Researcher: The target is the proteic killer suppression protein from Actinomycetes.

Target sequence: MCRRPALECNEIGDTLLEVLYENRKLETLCTDEQEMQRKRGDIAGRLRLRVNALRTAVTVGELATLDPLGNWHQLTGDHAGEWAGKLSGNYRILIRPEGGSDPWDAVTVTVIDIYDYH

Starting minibinder: QNLPPINAVIDMKKMSEDTTKDVIKTFKIIGGKDVDVKYDKKEKKLYVRDTGKSKEGRYNILKLIRIVVLFAQQ

Predicted starting complex, target first:
């Protein structure tokens, strides 16, 4: 049962994934529908679906199951430790699972960028 | 034990046509043959029904409904 008002819970009482943002500008873009549409209307619908998947999942590993069109996956190379969700052919939402050694079981993530793989 | 069937109606007025297509496709991927998804273009309402035969499938459909409802409430 969820007892923490600062964290969201699902209908069964599971504590949902804690979603943090690297900075205020990114937080506003991902949480304010009017700003999202105004600044990034090109990806707004898909961005909202990806963010809502983050707000519904219990762990990072659950994202791939709940949001298959997001193509959620771990990155390698210069982005090792980060995960990406698809916004368009060119754009991704990048997240960093926090804590622990097993990113699949992480219960906290930071949204770090909307990234152009061009 | 049998679970009550899901019988949900979601207001899609705030979603673009492209986003609505993504949502419908997502329900079909997650629910497969165990979910019935119908979209009324005129009223912009999505009807979602499942058989309740699989606990995991039902749980995933409920979570997907939440993802879509969070969109619609904004």
């Amino acid at each position: 049962m969820c007892r923490r008002p600062a964290l969201e819970c699902n209908e069964i009482g599971d504590t949902l994934l804690e979603v943090l943002y690297e900075n205020r500008k990114l937080e506003t873009l991902c949480t304010d529908e009017q700003e999202m549409q105004r600044k990034r209307g090109d990806i707004a619908g898909r961005l909202r679906l990806r963010v809502n998947a983050l707000r519904t999942a219990v762990t990072v590993g659950e994202l791939a199951t709940l949001d298959p069109l997001g193509n959620w996956h771990q990155l390698t190379g210069d982005h090792a430790g980060e995960w990406a969700g698809k916004l368009s052919g060119n754009y991704r939402i990048l997240i960093r699972p926090e804590g622990g050694s097993d990113p699949w079981d992480a219960v906290t993530v930071t949204v770090i960028d909307i990234y152009d793989y061009h | 034990q049998n679970l009550p069937p899901i019988n949900a109606v979601i207001d899609m007025k705030k979603m673009s046509e492209d986003t609505t297509k993504d949502v419908i496709k997502t329900f079909k991927i997650i629910g497969g043959k165990d979910v019935d998804v119908k979209y009324d273009k005129k009223e912009k309402k999505l009807y979602v029904r499942d058989t309740g035969k699989s606990k995991e499938g039902r749980y995933n459909i409920l979570k997907l409904i939440r993802i879509v409802v969070l969109f619609a409430q904004q």

Modeller: All structures and binding effects here are computational predictions, not experimental measurements.

Researcher: What does D22Y/R66Y do to the binder?

Modeller: Predicted binding is greatly reduced. In the parent, Asp22 on helix 1 forms a salt bridge with target Arg46, and Arg66 on helix 2 forms another with target Glu8. Neutral tyrosines can preserve neither charge pair, which may explain why no reliable binding arrangement emerges. The starting design remains the parent.

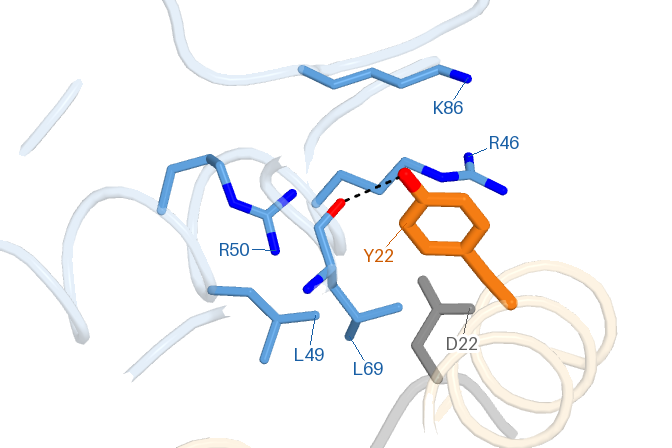
D22Y is shown near target Arg46 and Leu69, with the old side chain gray, the new one orange and target residues blue. Only one of the repeated predictions is pictured each time, with dashes for its possible hydrogen bonds; some don't hold up in repeat predictions, and the text doesn't count them.

Researcher: How about V23F/R66D?

Modeller: The calculation strongly disfavors it. Binder Val23 rests against target Leu49, where phenylalanine may be too bulky, and aspartate at 66 would put a negative charge near target Glu8. Either could hurt, but the new complex is too uncertain to inspect.

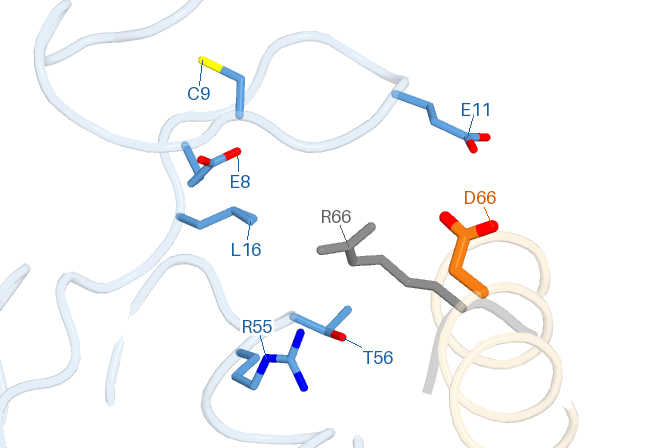
R66D is shown with target residues including Glu8, Arg55 and Thr56.

Researcher: And D22L/I67Y/F71Y?

Modeller: Computed binding goes down sharply. On the parent's helix 2, Ile67 fits against target Asn52, Ala53 and Thr56, while Phe71 covers target Gly45, Arg48 and Leu49. The tyrosines may crowd this helical surface, and leucine cannot keep the salt bridge to target Arg46. With no dependable placement for the design, these remain inferences.

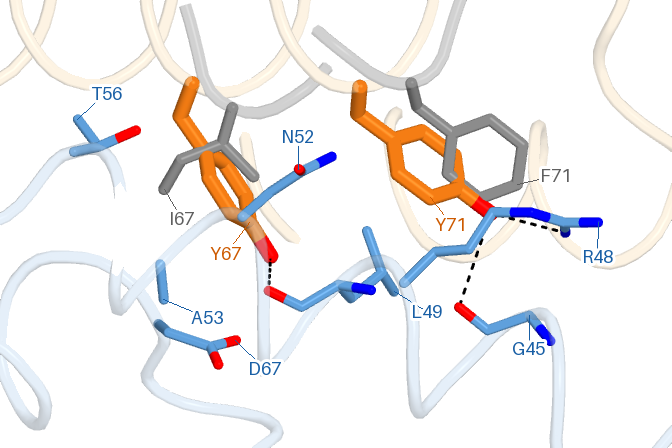
I67Y/F71Y is shown with target Gly45, Arg48, Leu49, Asn52, Ala53 and Thr56.

Researcher: What happens with T19D/T20V/K55L?

Modeller: It scores far below the parent. Of these binder residues, only Thr19 on helix 1 has consistent contacts, with target Gly45 and Leu49. Placing a charge against that nonpolar patch could be costly, although the model finds no convincing complex and the edits cannot be separated.

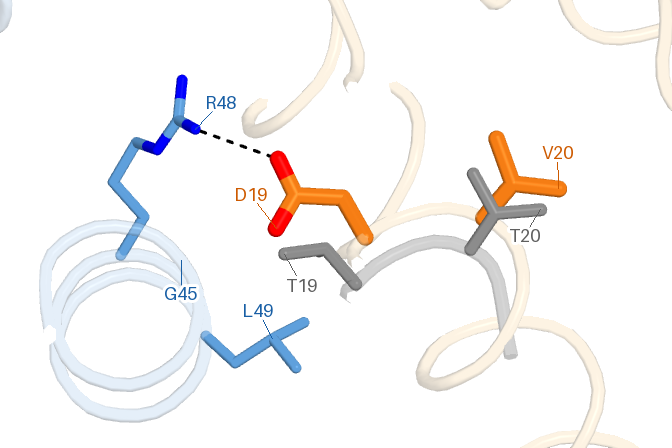
T19D/T20V is shown with target Gly45, Arg48 and Leu49.

Researcher: What about L62E alone?

Modeller: It is predicted to be severely damaging. Binder Leu62, on helix 2, has no lasting contact with the target, yet the edited binder can no longer be placed reliably. The contacts do not explain this.

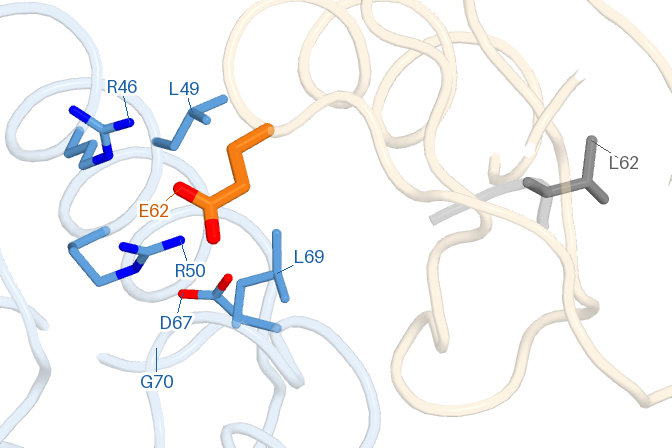
L62E is overlaid on the parent's pose, with target residues including Arg46, Leu49 and Leu69.

Researcher: How does T19D/N60F/R66K fare?

Modeller: Predicted binding drops steeply. Binder Phe60 lies against target Glu62, Thr65 and Leu66, where asparagine only grazes the last two, and binder Tyr59 and Lys63 gain hydrogen bonds. However, Lys66 keeps neither of arginine's contacts with target Glu8 and Thr56, despite its positive charge. Binder positions 19 and 23 also lose target Leu49, while target Asn52 loses its backbone hydrogen bond with binder Ile67 and its contact with binder Leu70. The losses seem to outweigh the gains.

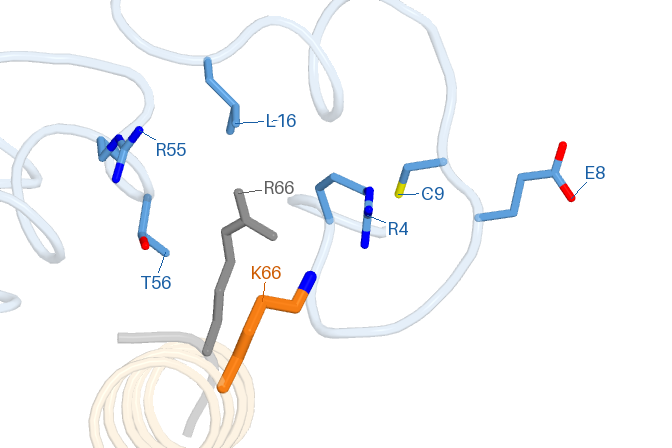
R66K is shown with target residues including Glu8, Arg55 and Thr56.

Researcher: What comes of I29F/N60W?

Modeller: This design is heavily disfavored by the calculation. In the parent, Ile29 on helix 1 sits against target Pro68, and Asn60 brushes target Thr65 and Leu66. Two large rings may be hard to fit together here, but there is no trustworthy structure to check.

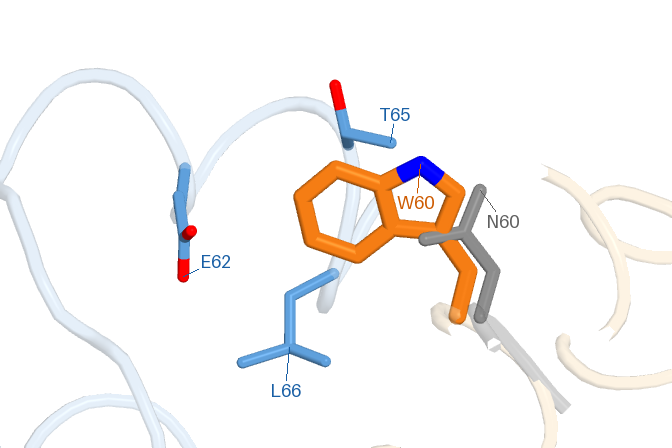
N60W is shown with target Glu62, Thr65 and Leu66.

Researcher: And I29V/I67N?

Modeller: It scores far below the parent. Valine offers target Pro68 less surface, and asparagine puts a polar amide where binder Ile67 meets target Ala53 and Thr56. Poorer hydrophobic packing is plausible, though the binder's position is unresolved. The parent is still the starting design.

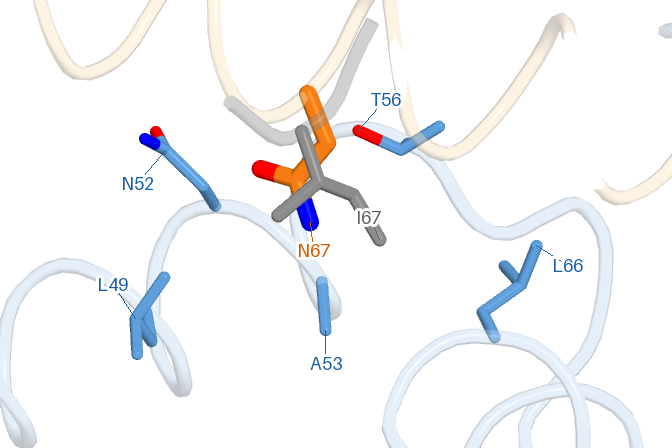
I67N is shown with target residues including Asn52, Ala53 and Thr56.

Researcher: What does L64F do?

Modeller: Predicted binding is improved, and this becomes the parent. Leucine and phenylalanine at this helix 2 position both only skim target Leu66. The ring might help the binder's own packing, but the contacts give no clear reason.

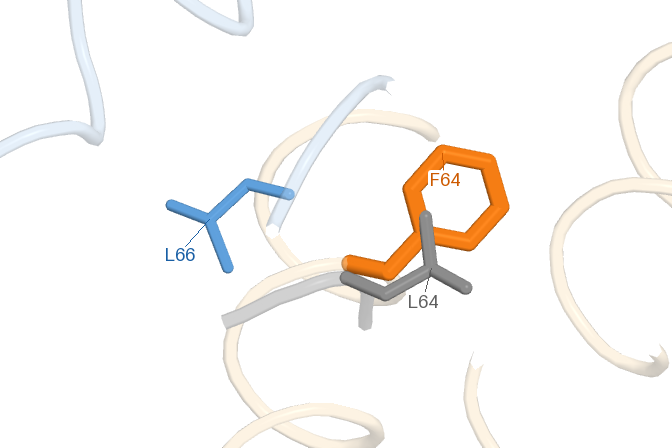
L64F is shown with target Leu66.

Researcher: How about T19D/A72S?

Modeller: Computed binding goes down, so the design is dropped. Binder Asp19 only grazes target Gly45 and Arg48, giving up threonine's packing against Gly45 and Leu49. The binder shifts, and its Phe71 picks up those two residues. Position 72 has no steady contact before or after, so aspartate is the likelier cause, without being isolated.

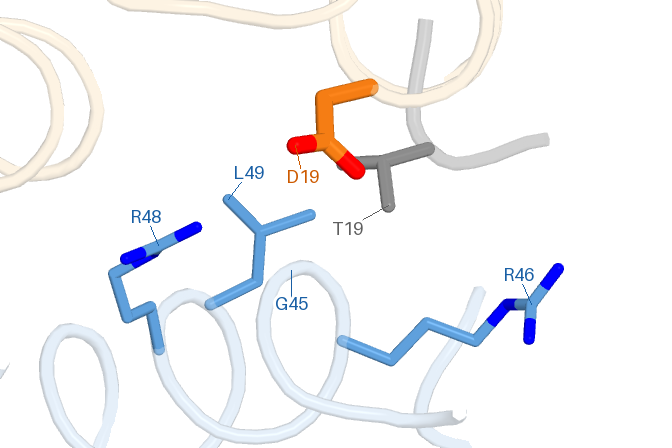
T19D is shown with target Gly45, Arg46, Arg48 and Leu49.

Researcher: What is the result for I29F/R66M?

Modeller: It is predicted to be highly damaging. The new side chains keep the same partners, target Pro68 and Thr56; in this parent, Arg66 already lacks its salt bridge. But the binder moves, separating its Thr19 from target Gly45 and its Leu70 from target Arg55. New hydrogen bonds to target Glu62 and Thr56 apparently fail to offset the altered fit.

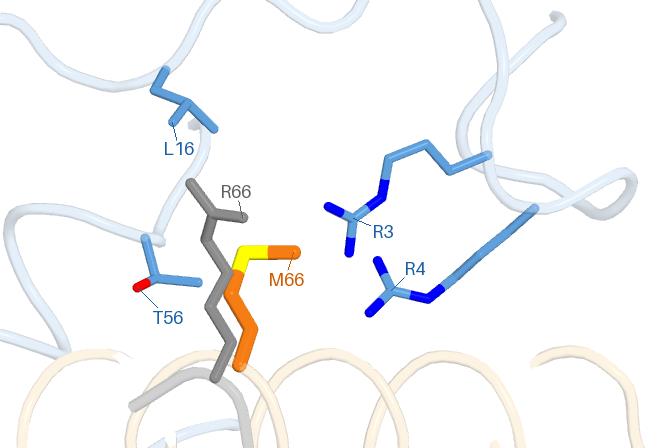
R66M is shown with target Arg3, Arg4, Leu16 and Thr56.

Researcher: And A72S/Q73N?

Modeller: The calculation favors it, and both edits join L64F in the parent. These positions at the end of binder helix 2 make no persistent target contact in either design, so the gain has no evident explanation at the interface.

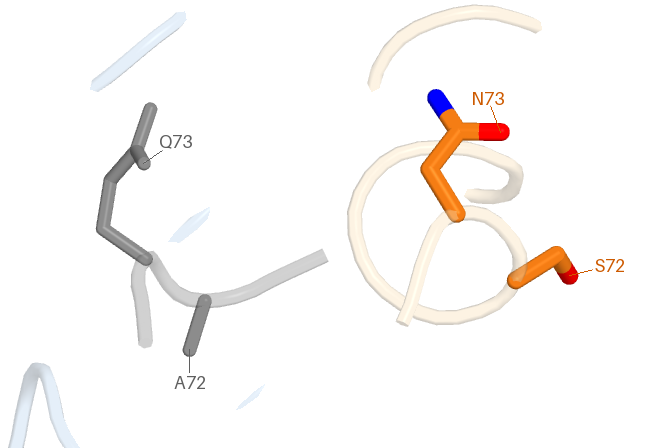
A72S/Q73N is shown with the old binder overlaid on the new pose and no target residue near enough to draw.

Researcher: What happens with D22W/I29L/F71V?

Modeller: Predicted binding is sharply reduced. Tryptophan removes the charge that pairs with target Arg46, leucine changes the shape facing target Pro68, and valine is much smaller than binder Phe71, which in this parent reaches target Arg48 and Asn52. Any of these could contribute, and no credible complex emerges to distinguish them.

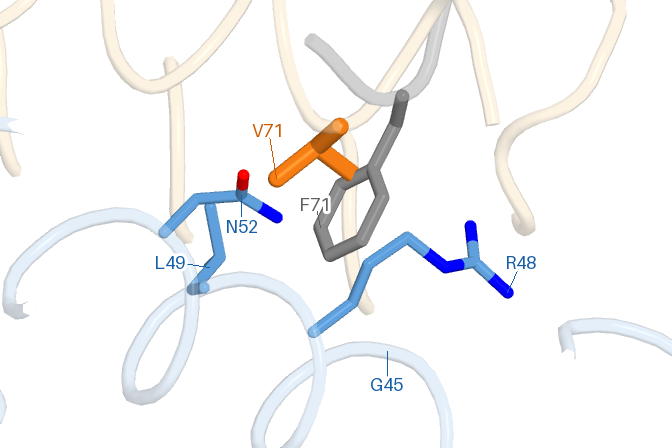
F71V is shown with target Gly45, Arg48, Leu49 and Asn52.

Researcher: How does T26S/D50F/L62E fare?

Modeller: Computed binding goes up, and all three edits are carried forward. Binder Ser26 on helix 1 keeps threonine's contact with target Pro68, while positions 50, on strand 3, and 62 still have no regular target partner. Binder Tyr59 trades a hydrogen bond to target Asn10 and packing with Ile12 for contacts with target Ala6 and Glu62, including a hydrogen bond to the latter. Binder Ile30 loses target Leu66. The rearrangement may help, but no single edit earns the credit. Since L62E alone is predicted to damage the starting design, its effect appears to depend on the surrounding sequence.

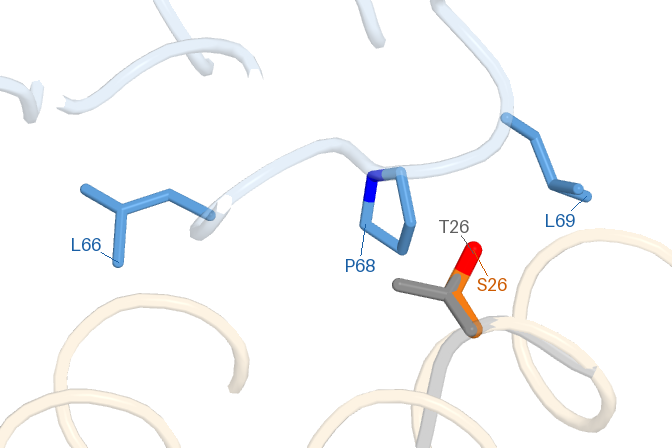
T26S is shown with target Leu66, Pro68 and Leu69.

Researcher: What about Q74H?

Modeller: Predicted binding is essentially unchanged, and the parent stays. The binder's terminal Gln74 only brushes target Glu33, and histidine finds no stable partner. Binder Tyr59 also loses target Ala6, suggesting that neither contact matters much.

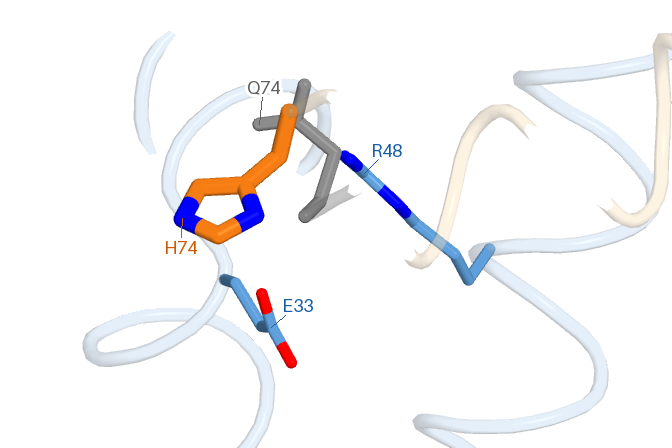
Q74H is shown with target Glu33 and Arg48.

Researcher: And N60D/L70V?

Modeller: It scores far below the parent. Binder Asn60 now rests against target Leu66, and aspartate loses that contact, perhaps because its charge suits neither the leucine nor nearby target Glu62. Binder Val70 keeps leucine's contact with target Asn52 and adds Thr56, but the binder shifts and its Tyr59 leaves target Ala6 and Glu62. Either edit could drive that movement.

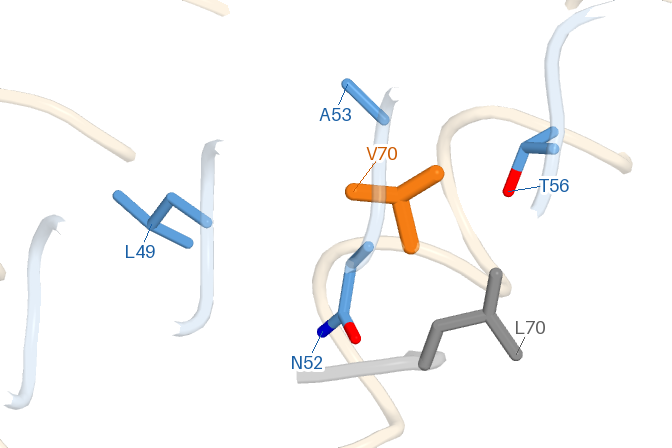
L70V is shown with the old binder overlaid on the new pose, beside target Leu49, Asn52, Ala53 and Thr56.

Researcher: What does K25N do?

Modeller: It is predicted to be tolerated, with about the same result as the parent, and is not kept. Binder Lys25 on helix 1 lies against target Leu69, which the shorter asparagine hardly reaches. That contact seems to contribute little.

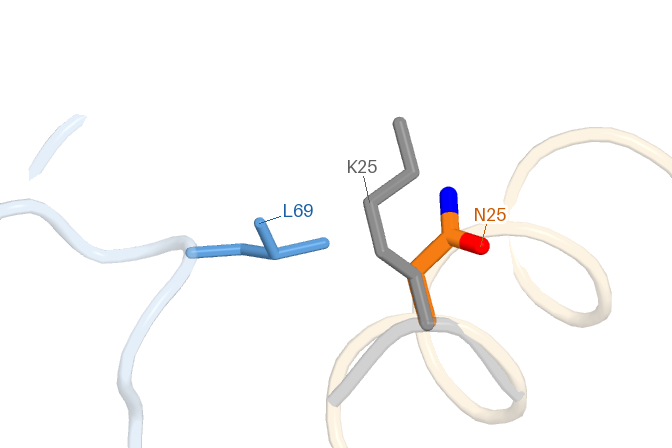
K25N is shown with target Leu69.

Researcher: Which design is best overall?

Modeller: The one carrying T26S/D50F/L62E/L64F/A72S/Q73N scores far above the start, and its interface is predicted with confidence.

Final sequence: QNLPPINAVIDMKKMSEDTTKDVIKSFKIIGGKDVDVKYDKKEKKLYVRFTGKSKEGRYNIEKFIRIVVLFSNQ

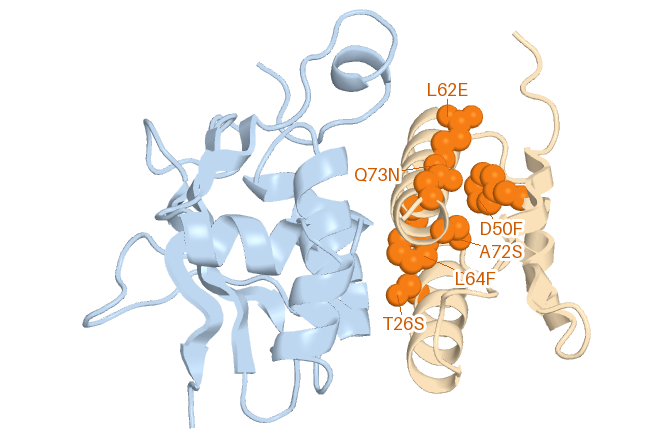
The final complex is shown with the target pale blue, the binder pale orange and side chains that differ from the start as orange spheres.

Researcher: What does this target want from a binder?

Modeller: The predictions favor two helices with closely fitted, largely nonpolar contacts and a few complementary charges. On binder helix 1, that means compact, uncharged Thr19 and Val23 against target Leu49, acidic Asp22 opposite target Arg46, and small Ser26 with aliphatic Ile29 and Ile30 around target Pro68.

On binder helix 2, the favored design has aliphatic Ile67 and Leu70 by target Asn52, aromatic Phe71 across target Gly45, Arg48 and Leu49, and long Lys63 and Arg66 against target Thr56. Its neutral Asn60 meets target Leu66, its Tyr59 hydrogen bonds to target Glu62, and its Glu56 pairs with target Arg4.

The calculation disfavors designs that put aspartate at binder position 19 or replace residues 22, 23, 29, 60, 66, 67, 70 or 71, though all that evidence comes from combined edits. It tolerates the edits at 25 and 74. The predicted gains come from keeping the central contact residues and changing mostly positions with little direct target contact, where an edit's effect can depend on the rest of the binder.